Design review of a minibinder against a carboxymuconolactone decarboxylase-like protein

The target was a bacterial carboxymuconolactone decarboxylase-like domain-containing protein.

Target sequence: MAQRLNYSSFIPATYGKLIELDTLAGNSSLDNLLIHLVRLRASQINGCLFCVDIHAKQAVRDGENRLRLLHLTGWQESDLFSEKERAALLWTEALTRLSPESTNDNLYQSVKAHFSDAEIAQLTMIITLINALNRFGVGFRAQPGTLDKILGLDGVTL

Starting binder sequence: SKEKLMTDQTLSKIYVLYMSYTYNMPKFGKFFEKKFNEFAKGPTTYKRAKKLLDELSKKLAELQKQ

Predicted complex (target, then binder):
């Protein structure tokens, strides 16, 4: 499967700022492993294999348990995720499969039970940015593994 | 930490240069590979990442002028 367009070469200024925003959002008070789960889950839902590959490797590099990554696509049926992680994954799915009805007050209250107002805003920004990056990966068929050396992921094995 | 954020932001700019310019500019691609390989042999610090970014940016500007 060949990449359709080298999109960043045509929009380096704006795409570059998108990457910088994503880096800034990930440098938050939220736990790094949680951030990897959020980015990975959104990427699974959107079918961005390029993004799934990166975020799975980043999670493993940072000490994530491989079985938890295998369970992630069915996390609701797994007992390997904390209530806080489950709240974040609910929020991720609701904002990734976005519709006028995808969020409700009960869902929002479950997120508030585990996250401060600041953390909810940070989490929402992370979800927003990974969804934006997924558009490029899916739309232009970005190829998994092609950034491994530059991202320091070439030594990571799953 | 502030140094980690500064380092990561510098690295993301370096990644954008890689994605945007190495595929279609062979001379820049060769320069990038050489400098990144040297960078990868040492610790990832803000000072080293910033020096790399500055060198890559200068080379890119030179090549874009022809």
């Amino acid at each position: 499967m060949a990449q359709r367009l080298n999109y960043s070469s045509f929009i380096p200024a704006t795409y570059g700022k998108l990457i910088e925003l994503d880096t800034l959002a990930g440098n938050s008070s939220l736990d790094n492993l949680l951030i990897h789960l959020v980015r990975l889950r959104a990427s699974q839902i959107n079918g961005c294999l390029f993004c799934v590959d990166i975020h799975a490797k980043q999670a493993v590099r940072d000490g994530e348990n491989r079985l938890r990554l295998l369970h992630l696509t069915g996390w609701q049926e797994s007992d390997l995720f904390s209530e806080k992680e489950r709240a974040a994954l609910l929020w991720t799915e609701a904002l990734t499969r976005l519709s006028p009805e995808s969020t409700n007050d009960n869902l929002y209250q479950s997120v508030k039970a585990h996250f401060s107002d600041a953390e909810i805003a940070q989490l929402t920004m992370i979800i927003t940015l990974i969804n934006a990056l997924n558009r490029f990966g899916v739309g232009f068929r970005a190829q998994p593994g092609t950034l491994d050396k530059i991202l320091g992921l070439d030594g990571v094995t799953l | 930490s502030k140094e980690k954020l500064m380092t990561d932001q510098t690295l993301s700019k370096i990644y954008v240069l890689y994605m945007s310019y190495t595929y279609n500019m062979p001379k820049f691609g060769k320069f990038f590979e050489k400098k990144f390989n040297e960078f990868a042999k040492g610790p990832t610090t803000y000072k080293r990442a910033k020096k790399l970014l500055d060198e890559l940016s200068k080379k890119l500007a030179e090549l874009q002028k022809q």

All structures and outcomes here were computed rather than measured, and real binding may differ.

The first trial put threonine in place of Ser20, in the binder's first helix, where serine hydrogen-bonded to the backbone of target Ser8. Following this substitution, the target was predicted to be bound less well than by the parent sequence, meaning the best design so far. Threonine only grazed the target, the hydrogen bond disappeared, and binder Tyr21 left target Pro12. A branched side chain may have fitted poorly so near the target backbone.

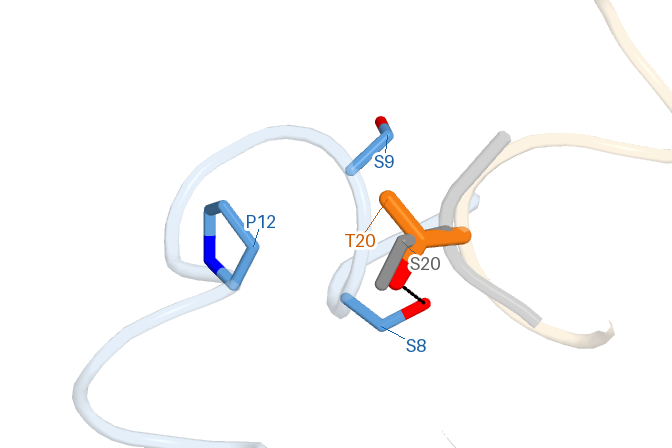
Threonine (orange) in place of binder Ser20 (gray), with target Ser8, Ser9 and Pro12 in blue. The close-ups each come from a single predicted structure, whose polar contacts are dashed; the description keeps to bonds found in a majority of the models.

Next came asparagine in place of Ser12, a first-helix residue that brushed target Ile19, Glu20 and Thr23. In its presence, modelled binding appeared greatly diminished. Asparagine rested against Ile19 and Thr23 and hydrogen-bonded to the latter, so the contacts did not explain the loss, although space may have been tight.

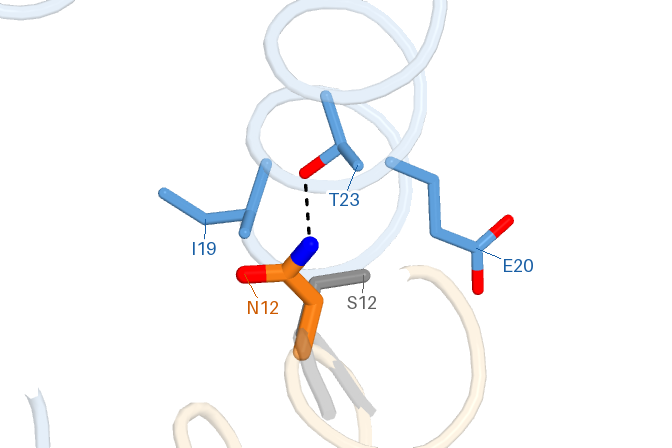
Asparagine in place of Ser12, with target Ile19, Glu20 and Thr23.

Threonine was tried in place of Lys4, which lightly touched target Asn27 from the start of the first helix. In this variant, predicted recognition was poorer than in the parent sequence. Threonine made the same glancing contact, leaving the result unexplained.

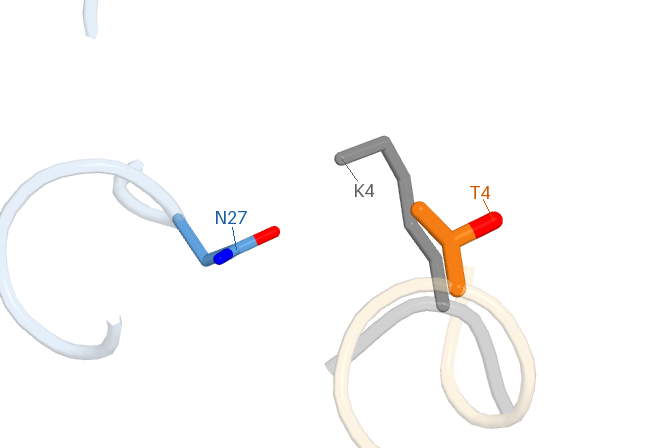
Threonine in place of Lys4, with target Asn27.

One trial put leucine in place of both Ser12 and binder Tyr15, in the first helix. The serine skimmed target Ile19, Glu20 and Thr23, while the tyrosine lay against target Ile150 and Leu151. With both applied, expected binding was sharply reduced. Leu12 met Glu20 and Thr23, Leu15 kept only Ile150, and binder Leu5 and Val16 lost target Asn27 and Ile19, respectively. The helix may have shifted, but this trial could not separate the substitutions.

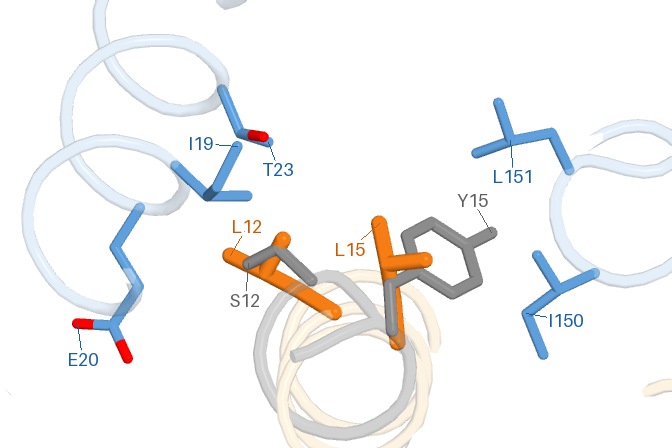
Leucines in place of binder Ser12 and Tyr15, with target Ile19, Glu20, Thr23, Ile150 and Leu151.

Leucine went in place of Gln9, a first-helix residue hydrogen-bonded to the backbone of target Glu20. Checked in silico, it looked like an upgrade, and it entered the parent sequence. Leucine nestled against target Glu20, Thr23 and Leu24, and binder Met19 gained a backbone hydrogen bond to target Asn6. Covering this partly nonpolar patch was probably worth more than glutamine's hydrogen bond, for which water competes.

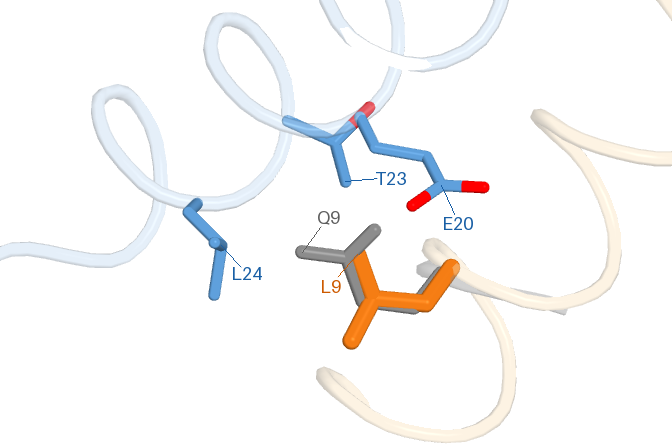
Leucine in place of Gln9, with target Glu20, Thr23 and Leu24.

Histidine was tried in place of Lys13, a first-helix residue that by then had no consistent target contact. Following the substitution, the target was predicted to be bound about as well as before. Histidine found no lasting partner either, which may explain the indifference, and lysine stayed.

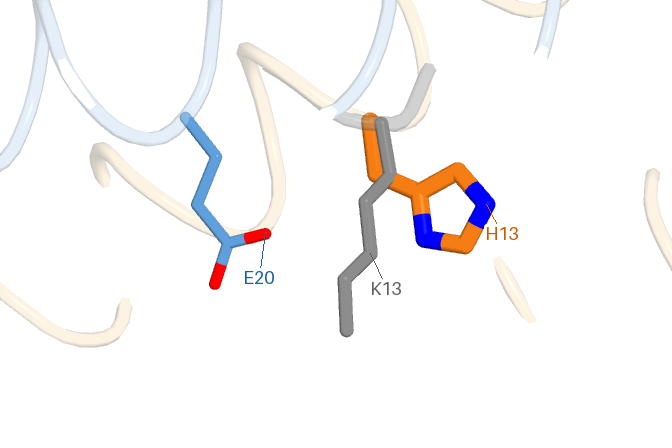
Histidine in place of Lys13, with target Glu20.

Phenylalanine in place of binder Tyr15 removed the hydroxyl from the ring resting on target Ile150 and Leu151. In its presence, computed binding appeared essentially unaffected. The ring kept those contacts and also reached target Ile19 and Leu147. The hydroxyl thus seemed dispensable, but the substitution was not carried forward.

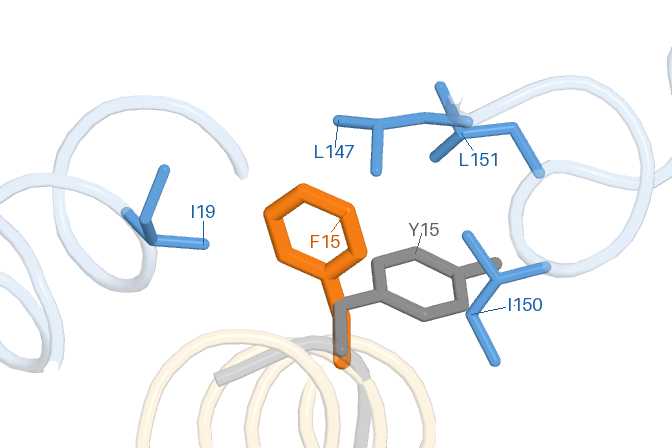
Phenylalanine in place of binder Tyr15, with target Ile19, Leu147, Ile150 and Leu151.

In the second helix, alanine went in place of Phe36, which leaned on target Lys149 and Ile150. In this variant, predicted recognition was far poorer than in the parent sequence. Alanine scarcely reached Ile150, and binder Tyr18 lost that residue too, although binder Tyr15 and Tyr23 gained contacts. Removing the ring probably left Ile150 poorly covered.

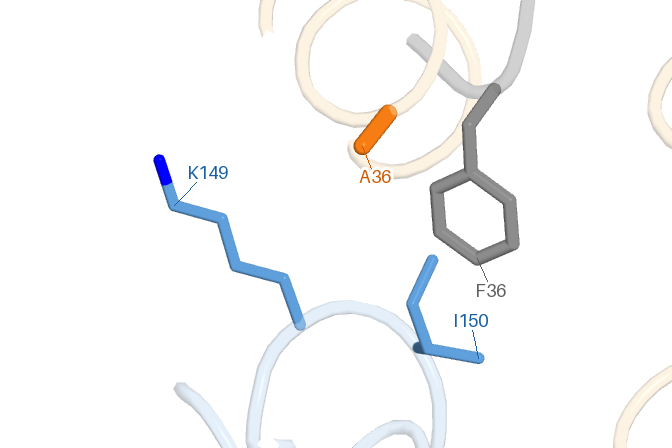
Alanine in place of Phe36, with target Lys149 and Ile150.

Methionine in place of Phe36 set a flexible chain where the ring had met target Lys149 and Ile150. With it applied, expected binding fell far below that of the parent sequence. Methionine held Ile150 but not Lys149, and binder Tyr15 exchanged target Leu151 for Ile19 and Leu147. Nonpolar character alone seemed insufficient, suggesting a need for the ring's broad, rigid face.

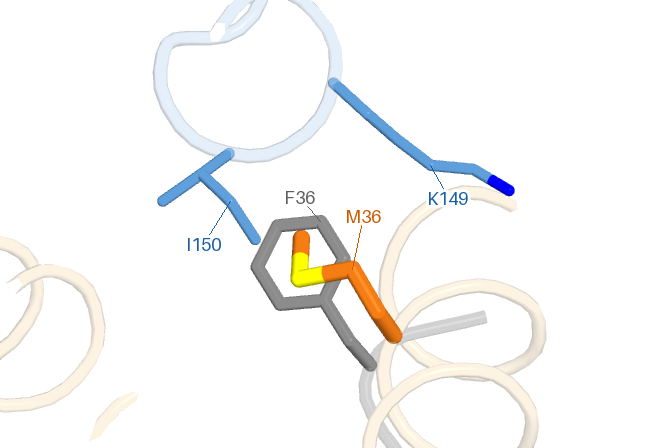
Methionine in place of Phe36, with target Lys149 and Ile150.

Another trial combined valine in place of Ser12 with tryptophan in place of Tyr18, both in the first helix. The serine grazed target Ile19, Glu20 and Thr23, and the tyrosine covered target Leu147 and Ile150. Checked in silico, the pair looked like a downgrade. Valine pressed more closely on serine's neighbours, tryptophan kept only Ile150, and binder Val16 lost Ile19. Added bulk at either position could have been responsible.

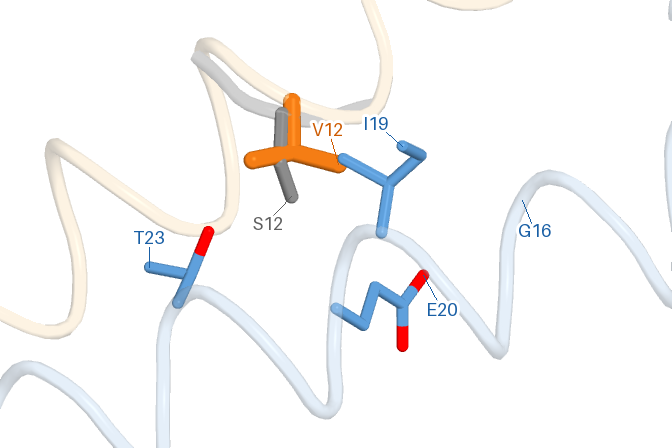
Valine in place of Ser12, with target Gly16, Ile19, Glu20 and Thr23.

Leucine was then tried alone in place of binder Tyr15, the ring against target Ile150 and Leu151. Following this substitution, the target was predicted to be bound better, and the variant became the parent sequence. Leucine kept both contacts and added target Leu147. Since phenylalanine had also reached Leu147 without benefit, leucine's compact shape probably suited this aliphatic patch better than a ring.

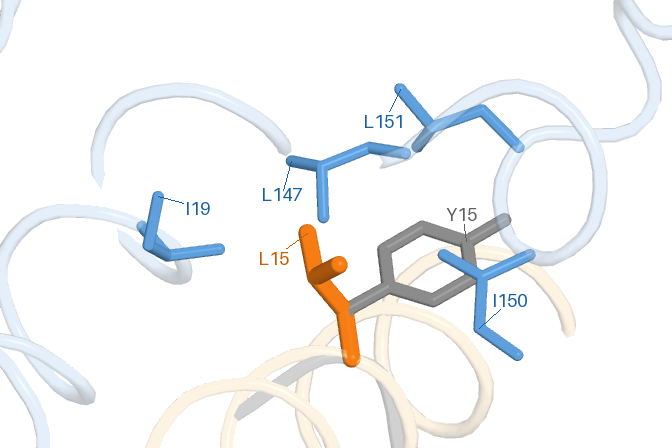
Leucine in place of binder Tyr15, with target Ile19, Leu147, Ile150 and Leu151.

Glutamate in place of Tyr23 came together with arginine in place of Ala40. The first-helix tyrosine brushed target Asn6, while the second-helix alanine had no regular target partner. In their presence, modelled binding appeared enhanced, and both joined the parent sequence. Glu23 hydrogen-bonded to Asn6, Arg40 formed a salt bridge with target Asp154 while lying against the like-charged target Lys149, and binder Lys13 regained target Glu20. The new polar pairings plausibly helped, though neither substitution was tested alone.

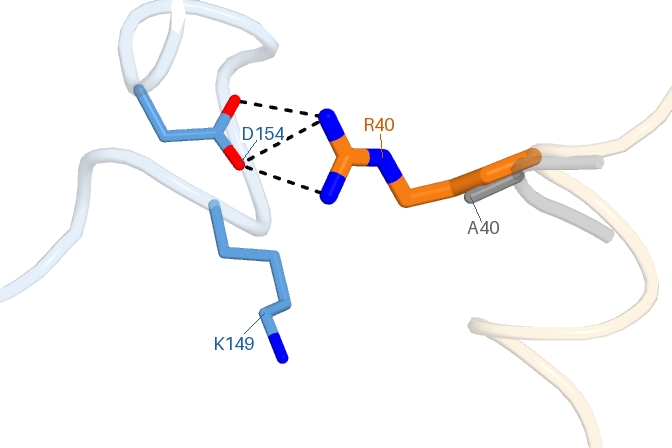
Arginine in place of Ala40, with target Lys149 and Asp154.

Alanine went in place of Ser20, which now sat against target Ser8 and hydrogen-bonded to its backbone and side chain. In this variant, predicted recognition roughly equalled that of the parent sequence, which was retained. Alanine stayed against Ser8, and both it and binder Met19 made backbone hydrogen bonds to that residue. Given the threonine result, small size seemed to matter more than the hydroxyl.

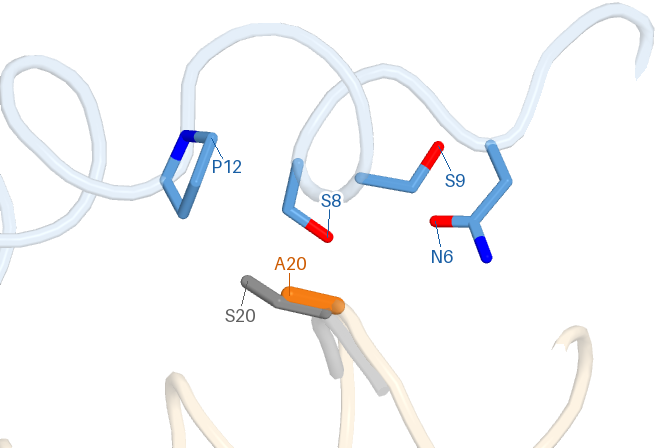
Alanine in place of Ser20, with target Asn6, Ser8, Ser9 and Pro12.

Aspartate in place of Glu33 shortened a second-helix side chain that made no persistent target contact. With it applied, expected binding was maintained. Aspartate likewise stayed clear of the target, and a lost hydrogen bond between binder Asn24 and target Ser9 apparently cost little. Glutamate was kept.

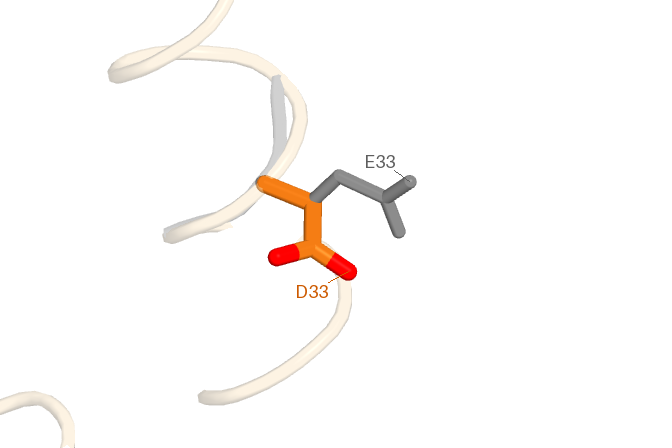
Aspartate in place of Glu33, with no target residue near enough to draw.

Isoleucine was tried in place of Phe32, a second-helix ring touching target Ile150. Checked in silico, it looked like a step down from the parent sequence. Isoleucine lost hold of the target, and binder Tyr21 and Asn24 parted from target Pro12 and Ser9, respectively. The shorter, branched side chain may have changed how the binder was seated.

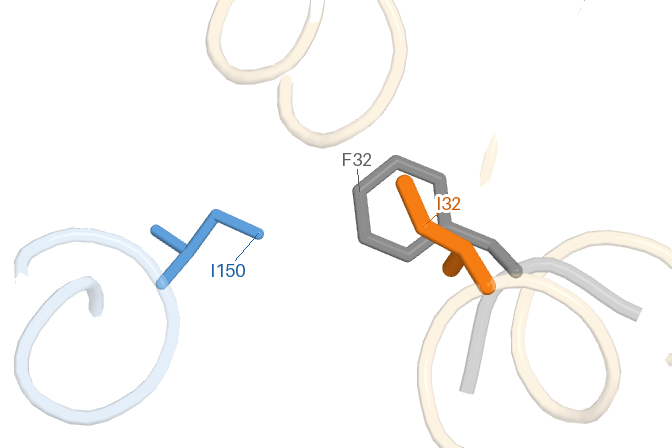
Isoleucine in place of Phe32, with target Ile150.

Asparagine went in place of Met19, which reached from the first helix to target Tyr7, Ser8, Tyr15 and Leu147 and made a backbone hydrogen bond to target Asn6. Following this substitution, the target was predicted to be bound less well. Only the hydrogen bond survived, and binder Leu15 lost target Leu151. A short polar amide probably could not fill this largely nonpolar site.

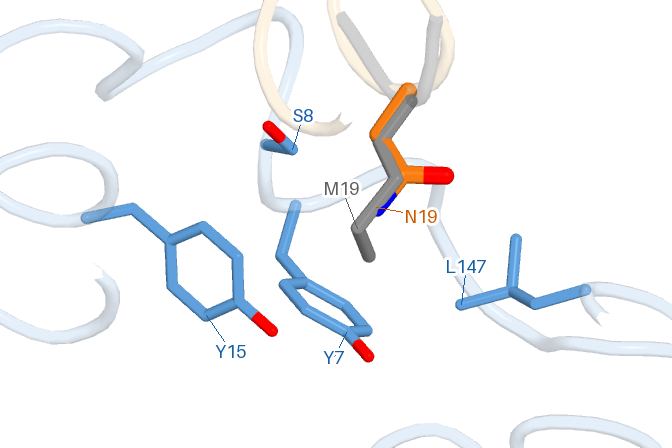
Asparagine in place of Met19, with target Tyr7, Ser8, Tyr15 and Leu147.

Threonine in place of Val16 introduced a hydroxyl where the first helix met target Gly16 and Ile19. In its presence, computed binding appeared little changed, and valine stayed. Threonine kept only Gly16, while binder Leu15 traded target Leu151 for Ile19 and binder Ser12 settled against target Glu20. Its valine-like shape and these adjustments may have preserved the fit.

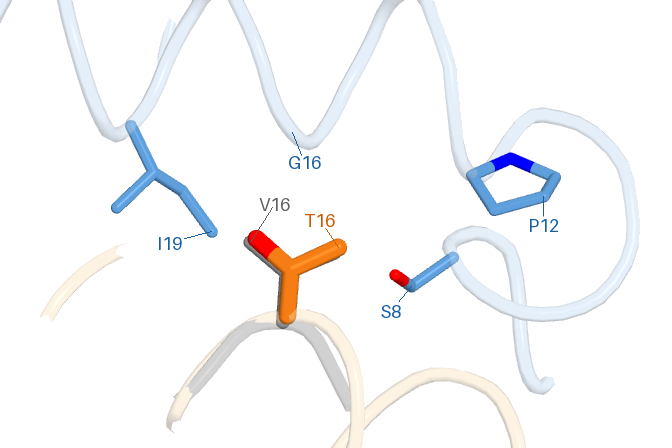
Threonine in place of Val16, with target Ser8, Pro12, Gly16 and Ile19.

Leucine was tried alone in place of Ser12, which still only skimmed target Ile19, Glu20 and Thr23. In this variant, predicted recognition was far poorer than in the parent sequence. Leucine lodged against Ile19 and Glu20, but binder Lys13, Val16 and Asn24 lost target Glu20, Ile19 and Ser9, respectively. Every variant with a larger residue here had fared worse, suggesting that bulk propped the helix away from the target.

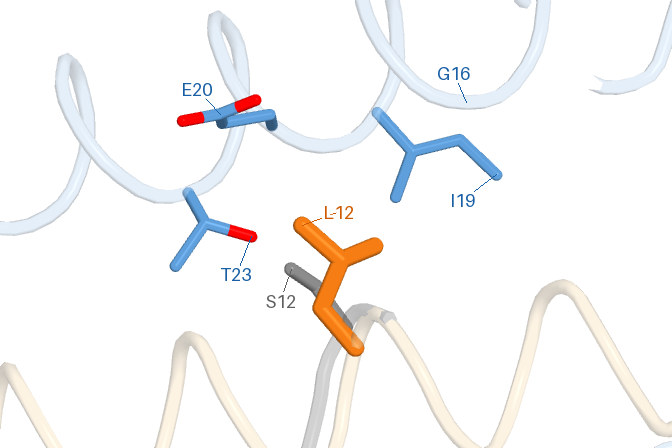
Leucine in place of Ser12, with target Gly16, Ile19, Glu20 and Thr23.

The best design overall carried leucines in place of Gln9 and Tyr15, glutamate in place of Tyr23 and arginine in place of Ala40. It was predicted to bind far better than the starting sequence, with a confidently modelled interface.

Final binder sequence: SKEKLMTDLTLSKILVLYMSYTENMPKFGKFFEKKFNEFRKGPTTYKRAKKLLDELSKKLAELQKQ

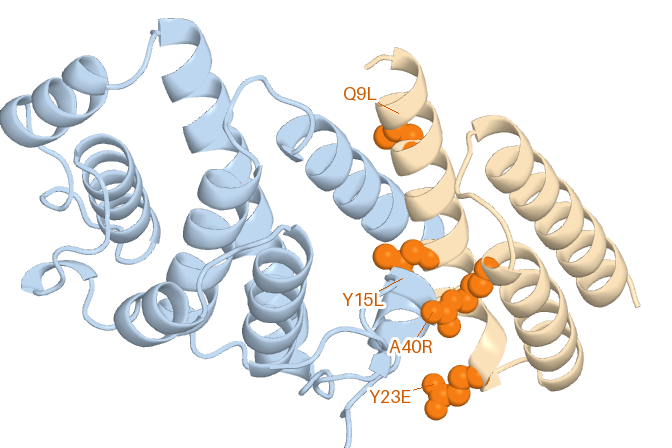
The final complex, with the target pale blue, the binder pale orange and side chains that differ from the start as orange spheres.

The predictions favored a nonpolar interface built around target Leu147, Ile150 and Leu151, covered by binder Leu15 and the rings of Tyr18, Phe32 and Phe36. They also favored a long nonpolar side chain at binder position 19 and leucine at position 9, facing target Glu20 and Thr23. Binder Glu23 and Arg40 were favored as a pair, reaching target Asn6 and Asp154. Binder position 12 did best as serine, position 20 accepted serine or alanine, and positions 13, 16 and 33 tolerated the substitutions tried. The changes to avoid, by these predictions, were added bulk at 12 and loss of the ring at 36 above all, followed by threonine at 4 or 20, isoleucine at 32 and a short polar residue at 19.